The target is an IPExxxVDY family protein from Fulvivirga.

Target sequence: MKKTKLIVDFEYDFELLGITSSAKFHKLCWSINQGLHTHLKKIEDHVAHDKTGRDMLIMNAKHEDESCEIYLYKNKSPDNESQLILPELPHFDYVLKIIGRFQTFASEEVLKQLREVKYIEYIAEISIDKLKSKDNFLH

Starting minibinder: GYQEGLKELKDYIKKVKKKDVREDQQENLDILKDFVKKDDLAKEFLEEIKEEAEEKAKKDPNFKIVVSVAEELIKILESQ

Every structure and every change in binding described here comes from computation, not experiment.

## Round 1: Phe45

In helix 3 of the binder, Phe45 packs against the target's Phe25, His26, Cys29 and Lys42. What is the predicted verdict on Phe45→Ser?

Strongly detrimental. The binder no longer has a reliable pose, probably because small, polar serine cannot cover the surface the ring did. The starting design remains the baseline.

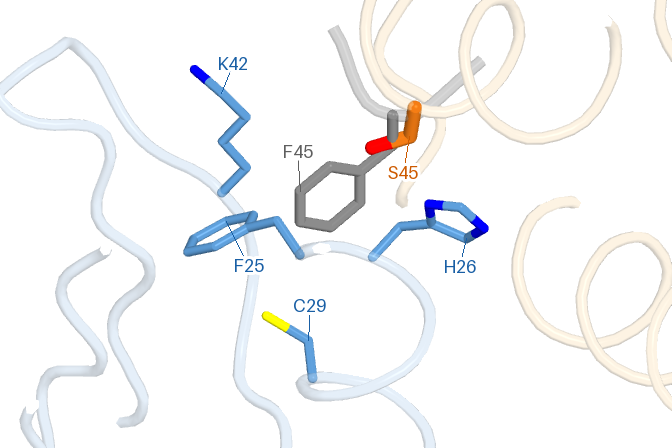
Phe45→Ser beside the target's Phe25, His26, Cys29 and Lys42, with the old side chain gray, the new one orange and target residues blue. These views use one predicted model apiece and draw its polar contacts as dashes; the description keeps to bonds found in a majority of the models.

## Round 2: Asp40 and Phe45

Consider Asp40→Phe + Phe45→Leu. The binder's loop residue Asp40 hydrogen-bonds to target His39 and rests against Lys41, while Phe45 covers the patch around Phe25. Does the pair raise, lower or preserve predicted binding?

It lowers it sharply, leaving the placement uncertain. Leucine may be a poor substitute for the ring, but either edit could be responsible. Neither is kept.

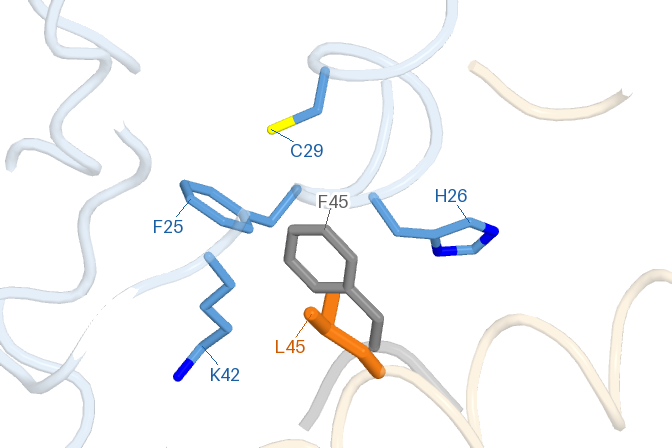
Phe45→Leu with the target's Phe25, His26, Cys29 and Lys42.

## Round 3: Asn28

Asn28, in the binder's helix 2, only grazes target Lys27. Does Asn28→Glu hurt or help predicted binding?

It helps. Glu28 forms a salt bridge with target Lys27 and a hydrogen bond to His26, and binder Glu48 gains packing on target Phe25. Added reach and negative charge likely suit this basic patch. The edit joins the baseline.

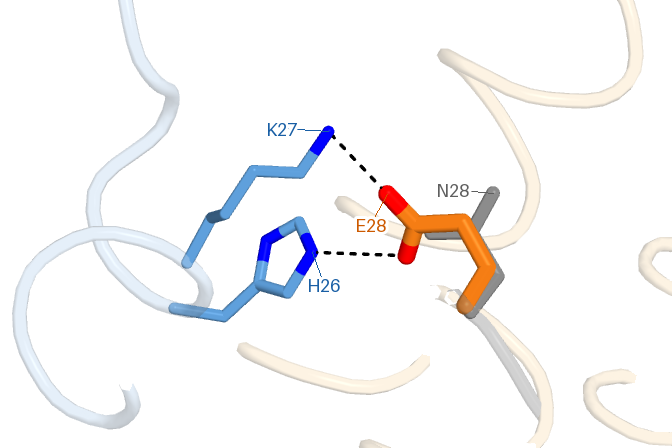
Asn28→Glu with the target's His26 and Lys27.

## Round 4: Asp39 and Glu48

The binder's loop residue Asp39 brushes target Lys41. Glu48, in helix 3, packs on target Lys24, Phe25 and His26, hydrogen-bonding to His26 and to the backbone of Phe25 and His26. What is the verdict on Asp39→Gly + Glu48→Asp?

Detrimental, by prediction, so the baseline stands. Gly39 has no steady contact, Asp48 keeps only the packing on Lys24, and Glu28 loses its bond to His26. Aspartate is probably too short to reach the backbone, though the glycine may contribute.

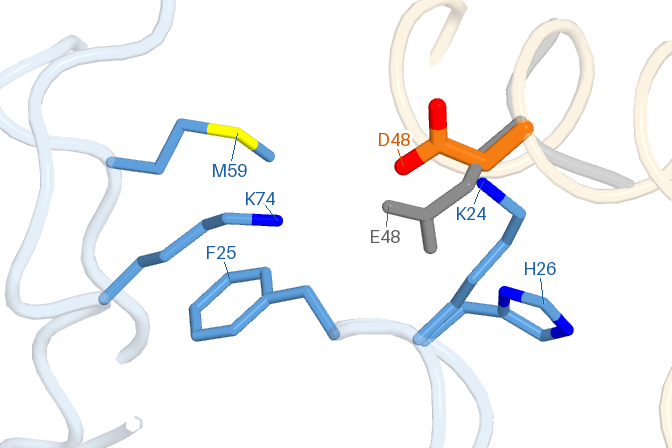
Glu48→Asp with the target's Lys24, Phe25, His26, Met59 and Lys74.

## Round 5: Glu48

Now consider Glu48→Arg alone, at the binder residue that bonds to the backbone of target Phe25 and His26. Does expected binding rise, fall or hold?

It falls steeply, and no dependable pose emerges. Backbone NH groups need an acceptor, and arginine offers donors while bringing positive charge near target Lys24, which plausibly explains the loss. Glu48 stays.

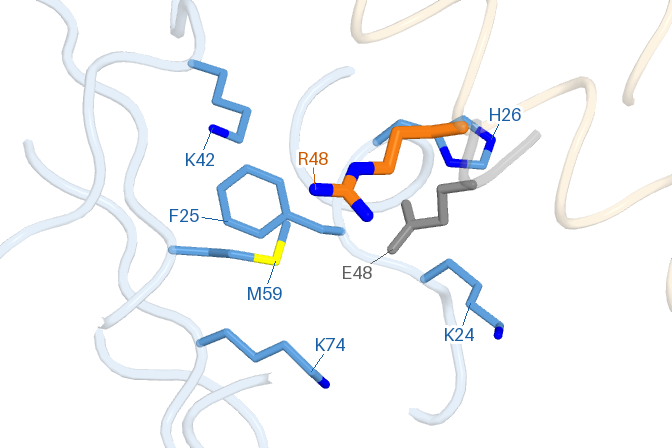
Glu48→Arg with the target's Lys24, Phe25, His26, Lys42, Met59 and Lys74.

## Round 6: Gln3

Gln3, in the binder's helix 1, makes no lasting contact with the target. Does Gln3→Glu hurt or help?

Neither, as modelled. Glu3 is also out of contact, so its charge presumably finds no partner. The baseline is unchanged.

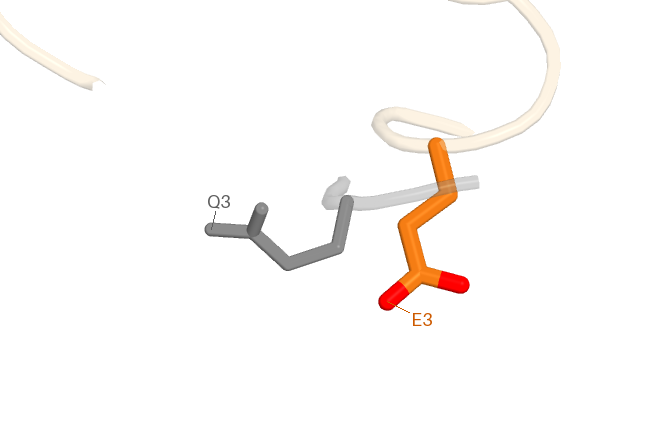
Gln3→Glu, with no target residue near enough to draw.

## Round 7: Asp34 and Ala42

The binder's Asp34, in helix 2, lies against target Trp30, and its loop residue Ala42 against target Lys42. What is the computed verdict on Asp34→Ala + Ala42→Leu?

Heavily detrimental, with no trustworthy pose. Alanine may give up contact with the tryptophan, or leucine may crowd a tight spot; the pair cannot tell us which. Both are dropped.

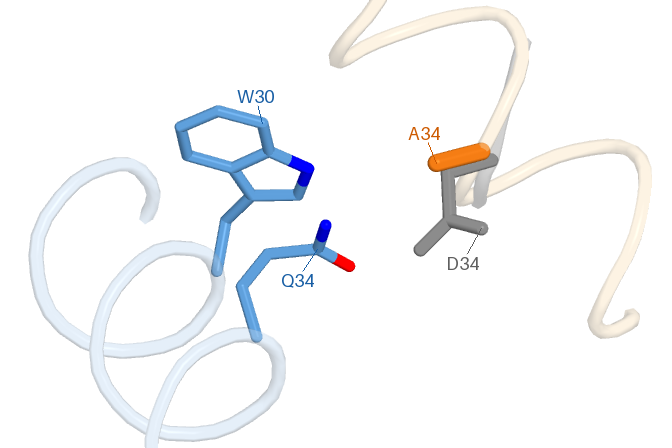
Asp34→Ala with the target's Trp30 and Gln34.

## Round 8: Phe63

Consider Phe63→Trp in the binder's helix 4, where the phenylalanine has no steady target contact. Does it raise, lower or preserve predicted binding?

It raises it greatly, and Trp63 enters the baseline. The tryptophan makes no steady contact either, but binder Ile31 gains packing on target His26, and binder Lys38 on target His39. The larger ring may adjust how the helices sit, although the contacts do not fully explain so large a gain.

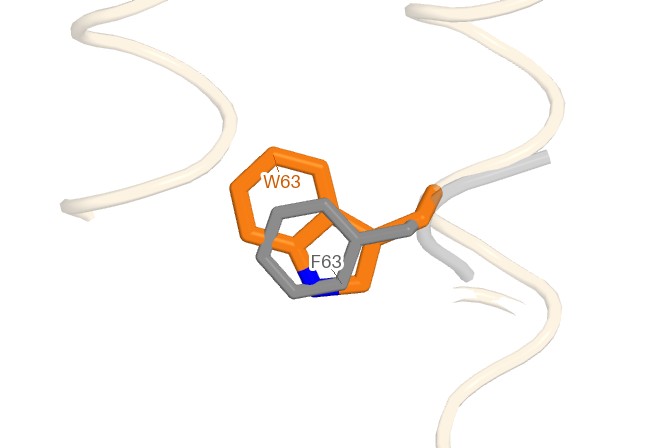
Phe63→Trp, with no target residue close enough to show.

## Round 9: Lys37

Lys37, in the binder's helix 2, has no persistent partner on the target. Does Lys37→Ser hurt or help modelled binding?

Neither. Ser37 also stays clear of the target, and neighbouring Lys38 loses its packing on target His39, apparently at little cost. The baseline keeps Lys37.

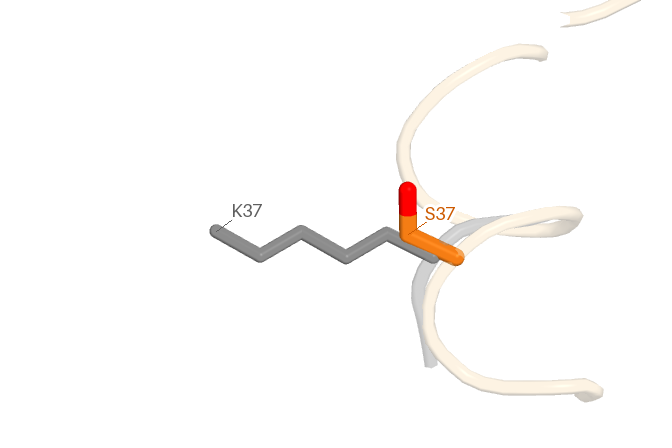
Lys37→Ser, with no target residue within drawing range.

## Round 10: Glu28 and Glu44

Binder Glu28 bonds to target His26 and Lys27, while Glu44, in helix 3, packs on target Lys42. What is the verdict on Glu28→Asp + Glu44→Gln?

Severely detrimental in the prediction, and neither is kept. Gln44 retains its packing and adds a hydrogen bond to Lys42. Asp28 keeps the salt bridge but misses His26, as does binder Ile31. Charge without reach may be insufficient at position 28, though neither edit is isolated.

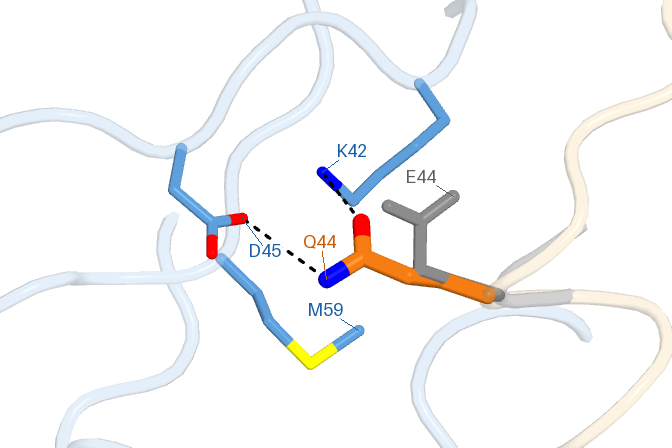
Glu44→Gln with the target's Lys42, Asp45 and Met59.

## Round 11: Asp34 and Glu44

Consider Asp34→Ser + Glu44→Asp, at binder residues resting on target Trp30 and Lys42 respectively. Does predicted binding rise, fall or hold?

It falls a long way, and the binder has no clear placement. Both side chains shrink, so lost packing is a reasonable guess at either site. The baseline stands.

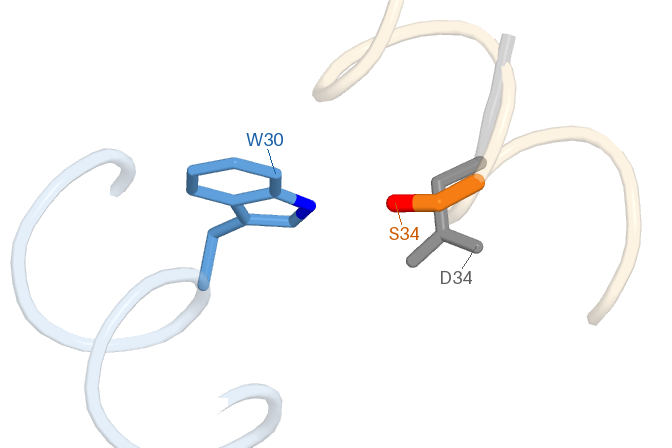
Asp34→Ser with the target's Trp30, the variant overlaid on the earlier design's pose.

## Round 12: Glu28

Binder Glu28 holds target His26 and Lys27 from helix 2. Does Glu28→Pro hurt or help expected binding?

It hurts badly and is discarded. Pro28 has no steady target contact, and binder Asp40 slips off target Lys41. Proline cannot make glutamate's bonds and may also distort the helix. An unfavourable approach of binder Lys56 to target Lys27 disappears, evidently without compensating.

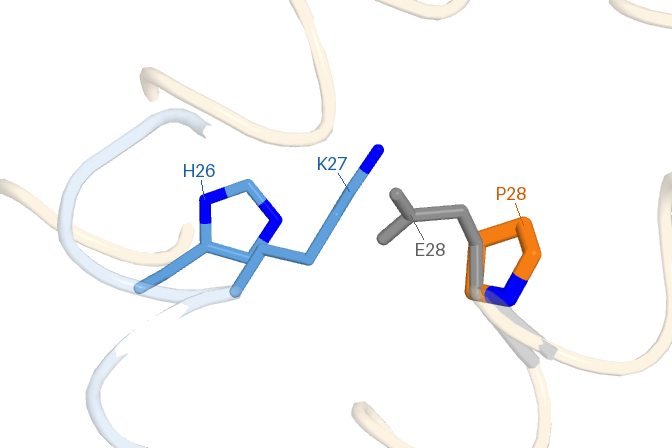
Glu28→Pro with the target's His26 and Lys27.

## Round 13: Lys19 and Glu28

The binder's Lys19 sits in a loop without steady target contact, while Glu28 engages target His26 and Lys27. What is the predicted verdict on Lys19→Phe + Glu28→Asn?

Strongly detrimental, with no reliable pose, so both are dropped. Asparagine undoes the gain of round 3, yet the starting design held a pose with it, which suggests that Phe19 or the combination also matters.

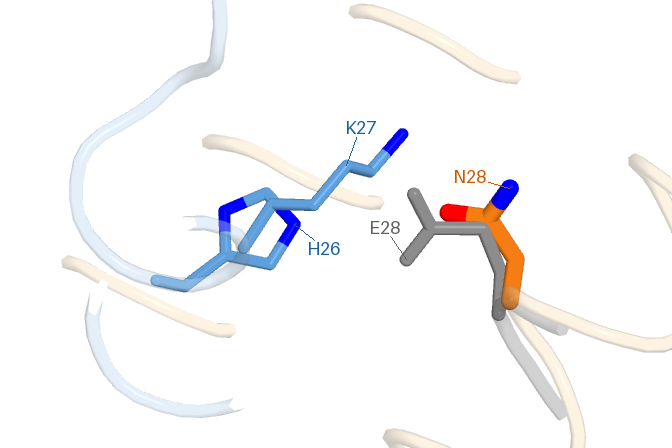
Glu28→Asn with the target's His26 and Lys27.

## Round 14: Gln3

Consider Gln3→Glu again, now with Trp63 in the binder and Gln3 still out of contact. Does it raise, lower or preserve computed binding?

It preserves it. Glu3 again finds no target partner, as expected for a position away from the interface. The baseline keeps Gln3.

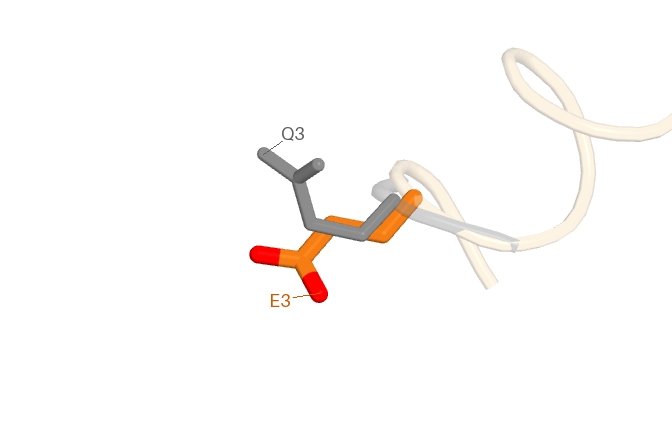
Gln3→Glu, with no target residue nearby to draw.

## Round 15: Lys19 and Asp40

Binder Lys19 makes no steady contact, while Asp40 hydrogen-bonds to target His39 and packs on His39 and Lys41. Does Lys19→Ser + Asp40→Leu hurt or help predicted binding?

It helps, and both edits are carried forward. Ser19 stays out of contact, while Leu40 gives up the hydrogen bond but keeps the packing. Binder Asp39 gains a backbone hydrogen bond to target Lys41, Phe35 gains target Trp30, Ile31 moves from target His26 to Lys27, and Lys38 leaves target His39. Leucine may settle the loop against the histidine ring and lysine's hydrocarbon stem, but the credit belongs to the pair.

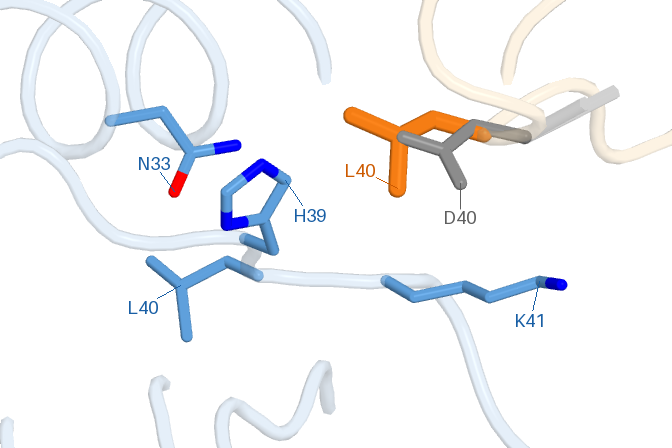
Asp40→Leu with the target's Asn33, His39, Leu40 and Lys41.

## Round 16: Phe35 and Glu48

Phe35, in the binder's helix 2, packs on target His26 and Trp30, while Glu48 bonds to the backbone of target Phe25 and His26. What is the verdict on Phe35→Trp + Glu48→Leu?

Very detrimental, as modelled, so the baseline holds. Trp35 retains only His26, and Leu48 merely skims target Met59. Binder Glu27 gains a salt bridge to target Lys27, but Ile31 loses that lysine and Asp39 loses its salt bridge to target Lys41. Leucine's inability to hydrogen-bond is a likely cause, consistent with the other edits at 48, though Trp35 may share the blame.

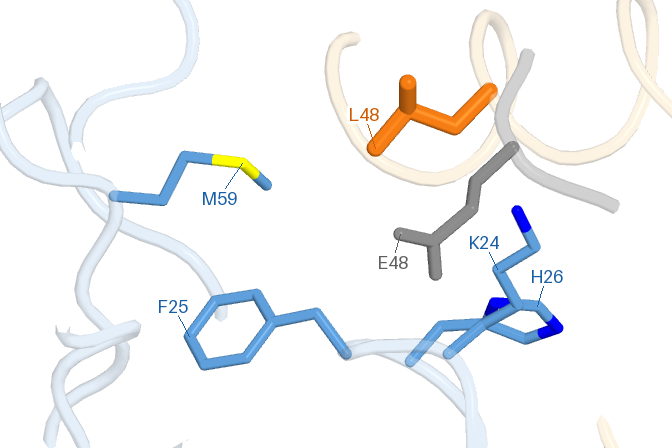
Glu48→Leu with the target's Lys24, Phe25, His26 and Met59.

## Round 17: Asp34 and Ala42

Consider Asp34→Phe + Ala42→Asp, where the binder touches target Trp30 and Lys42. Does the pair raise, lower or preserve predicted binding?

It lowers it, and neither edit is kept. Phe34 packs on target Trp30 and Asn33, and Asp42 still meets Lys42. Binder Glu44 trades packing for a salt bridge with that lysine, while Asp39 loses its bridge to target Lys41. These mixed changes do not clearly explain the decline.

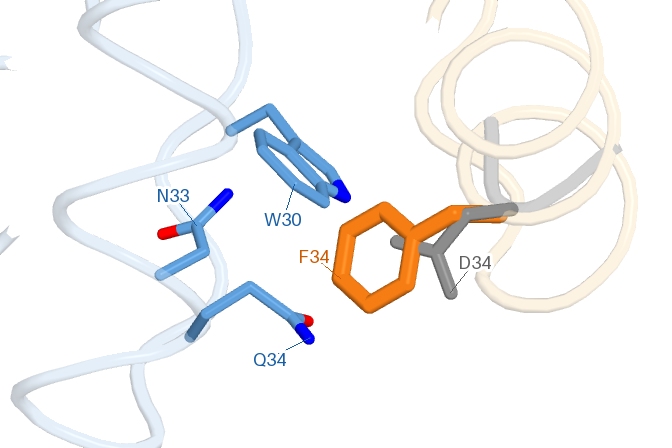
Asp34→Phe with the target's Trp30, Asn33 and Gln34.

## What this target wants

The best design carries Lys19→Ser + Asn28→Glu + Asp40→Leu + Phe63→Trp. It is predicted to bind far better than the start, with a confidently modelled interface.

Final sequence: GYQEGLKELKDYIKKVKKSDVREDQQEELDILKDFVKKDLLAKEFLEEIKEEAEEKAKKDPNWKIVVSVAEELIKILESQ

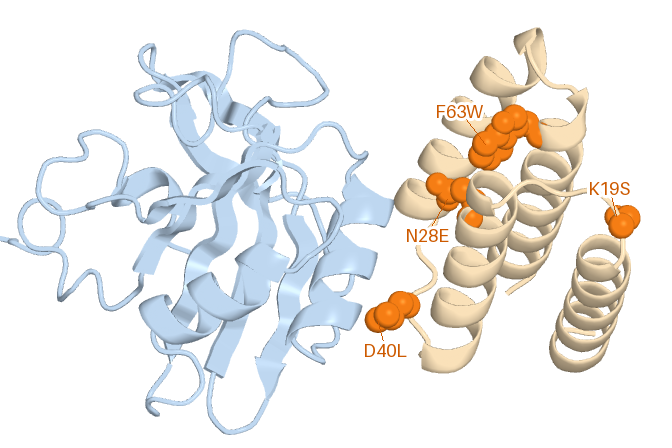
The final complex, with the target pale blue, the binder pale orange and the side chains that differ from the start as orange spheres.

The predictions favor a binder built around the target helix bearing Phe25, His26, Lys27 and Trp30. They favor an aromatic ring at binder position 45, covering target Phe25 and Cys29, and glutamates at 48 and 28, long enough to reach the target's backbone and its His26 and Lys27 side chains respectively. Binder Ile31, Asp34 and Phe35 pack around target Trp30, and Ile49 on His26. Binder Glu27, never edited, also touches Trp30 and bonds to target Lys118 and Tyr119.

Along the target's loop, the favored binder has Asp39 pairing with Lys41, Leu40 (introduced with Ser19) packing on His39 and Lys41, and Ala42 and Glu44 against Lys42. Behind the interface, the predictions prefer tryptophan at binder position 63, while the edits at 3 and 37 make little difference.

The clearest things to avoid in the binder are serine at 45, arginine at 48 and proline at 28. Shortening the interface glutamates, or replacing Asp34, Phe35 or Ala42, also goes with weaker predicted binding, though that evidence comes only from paired edits.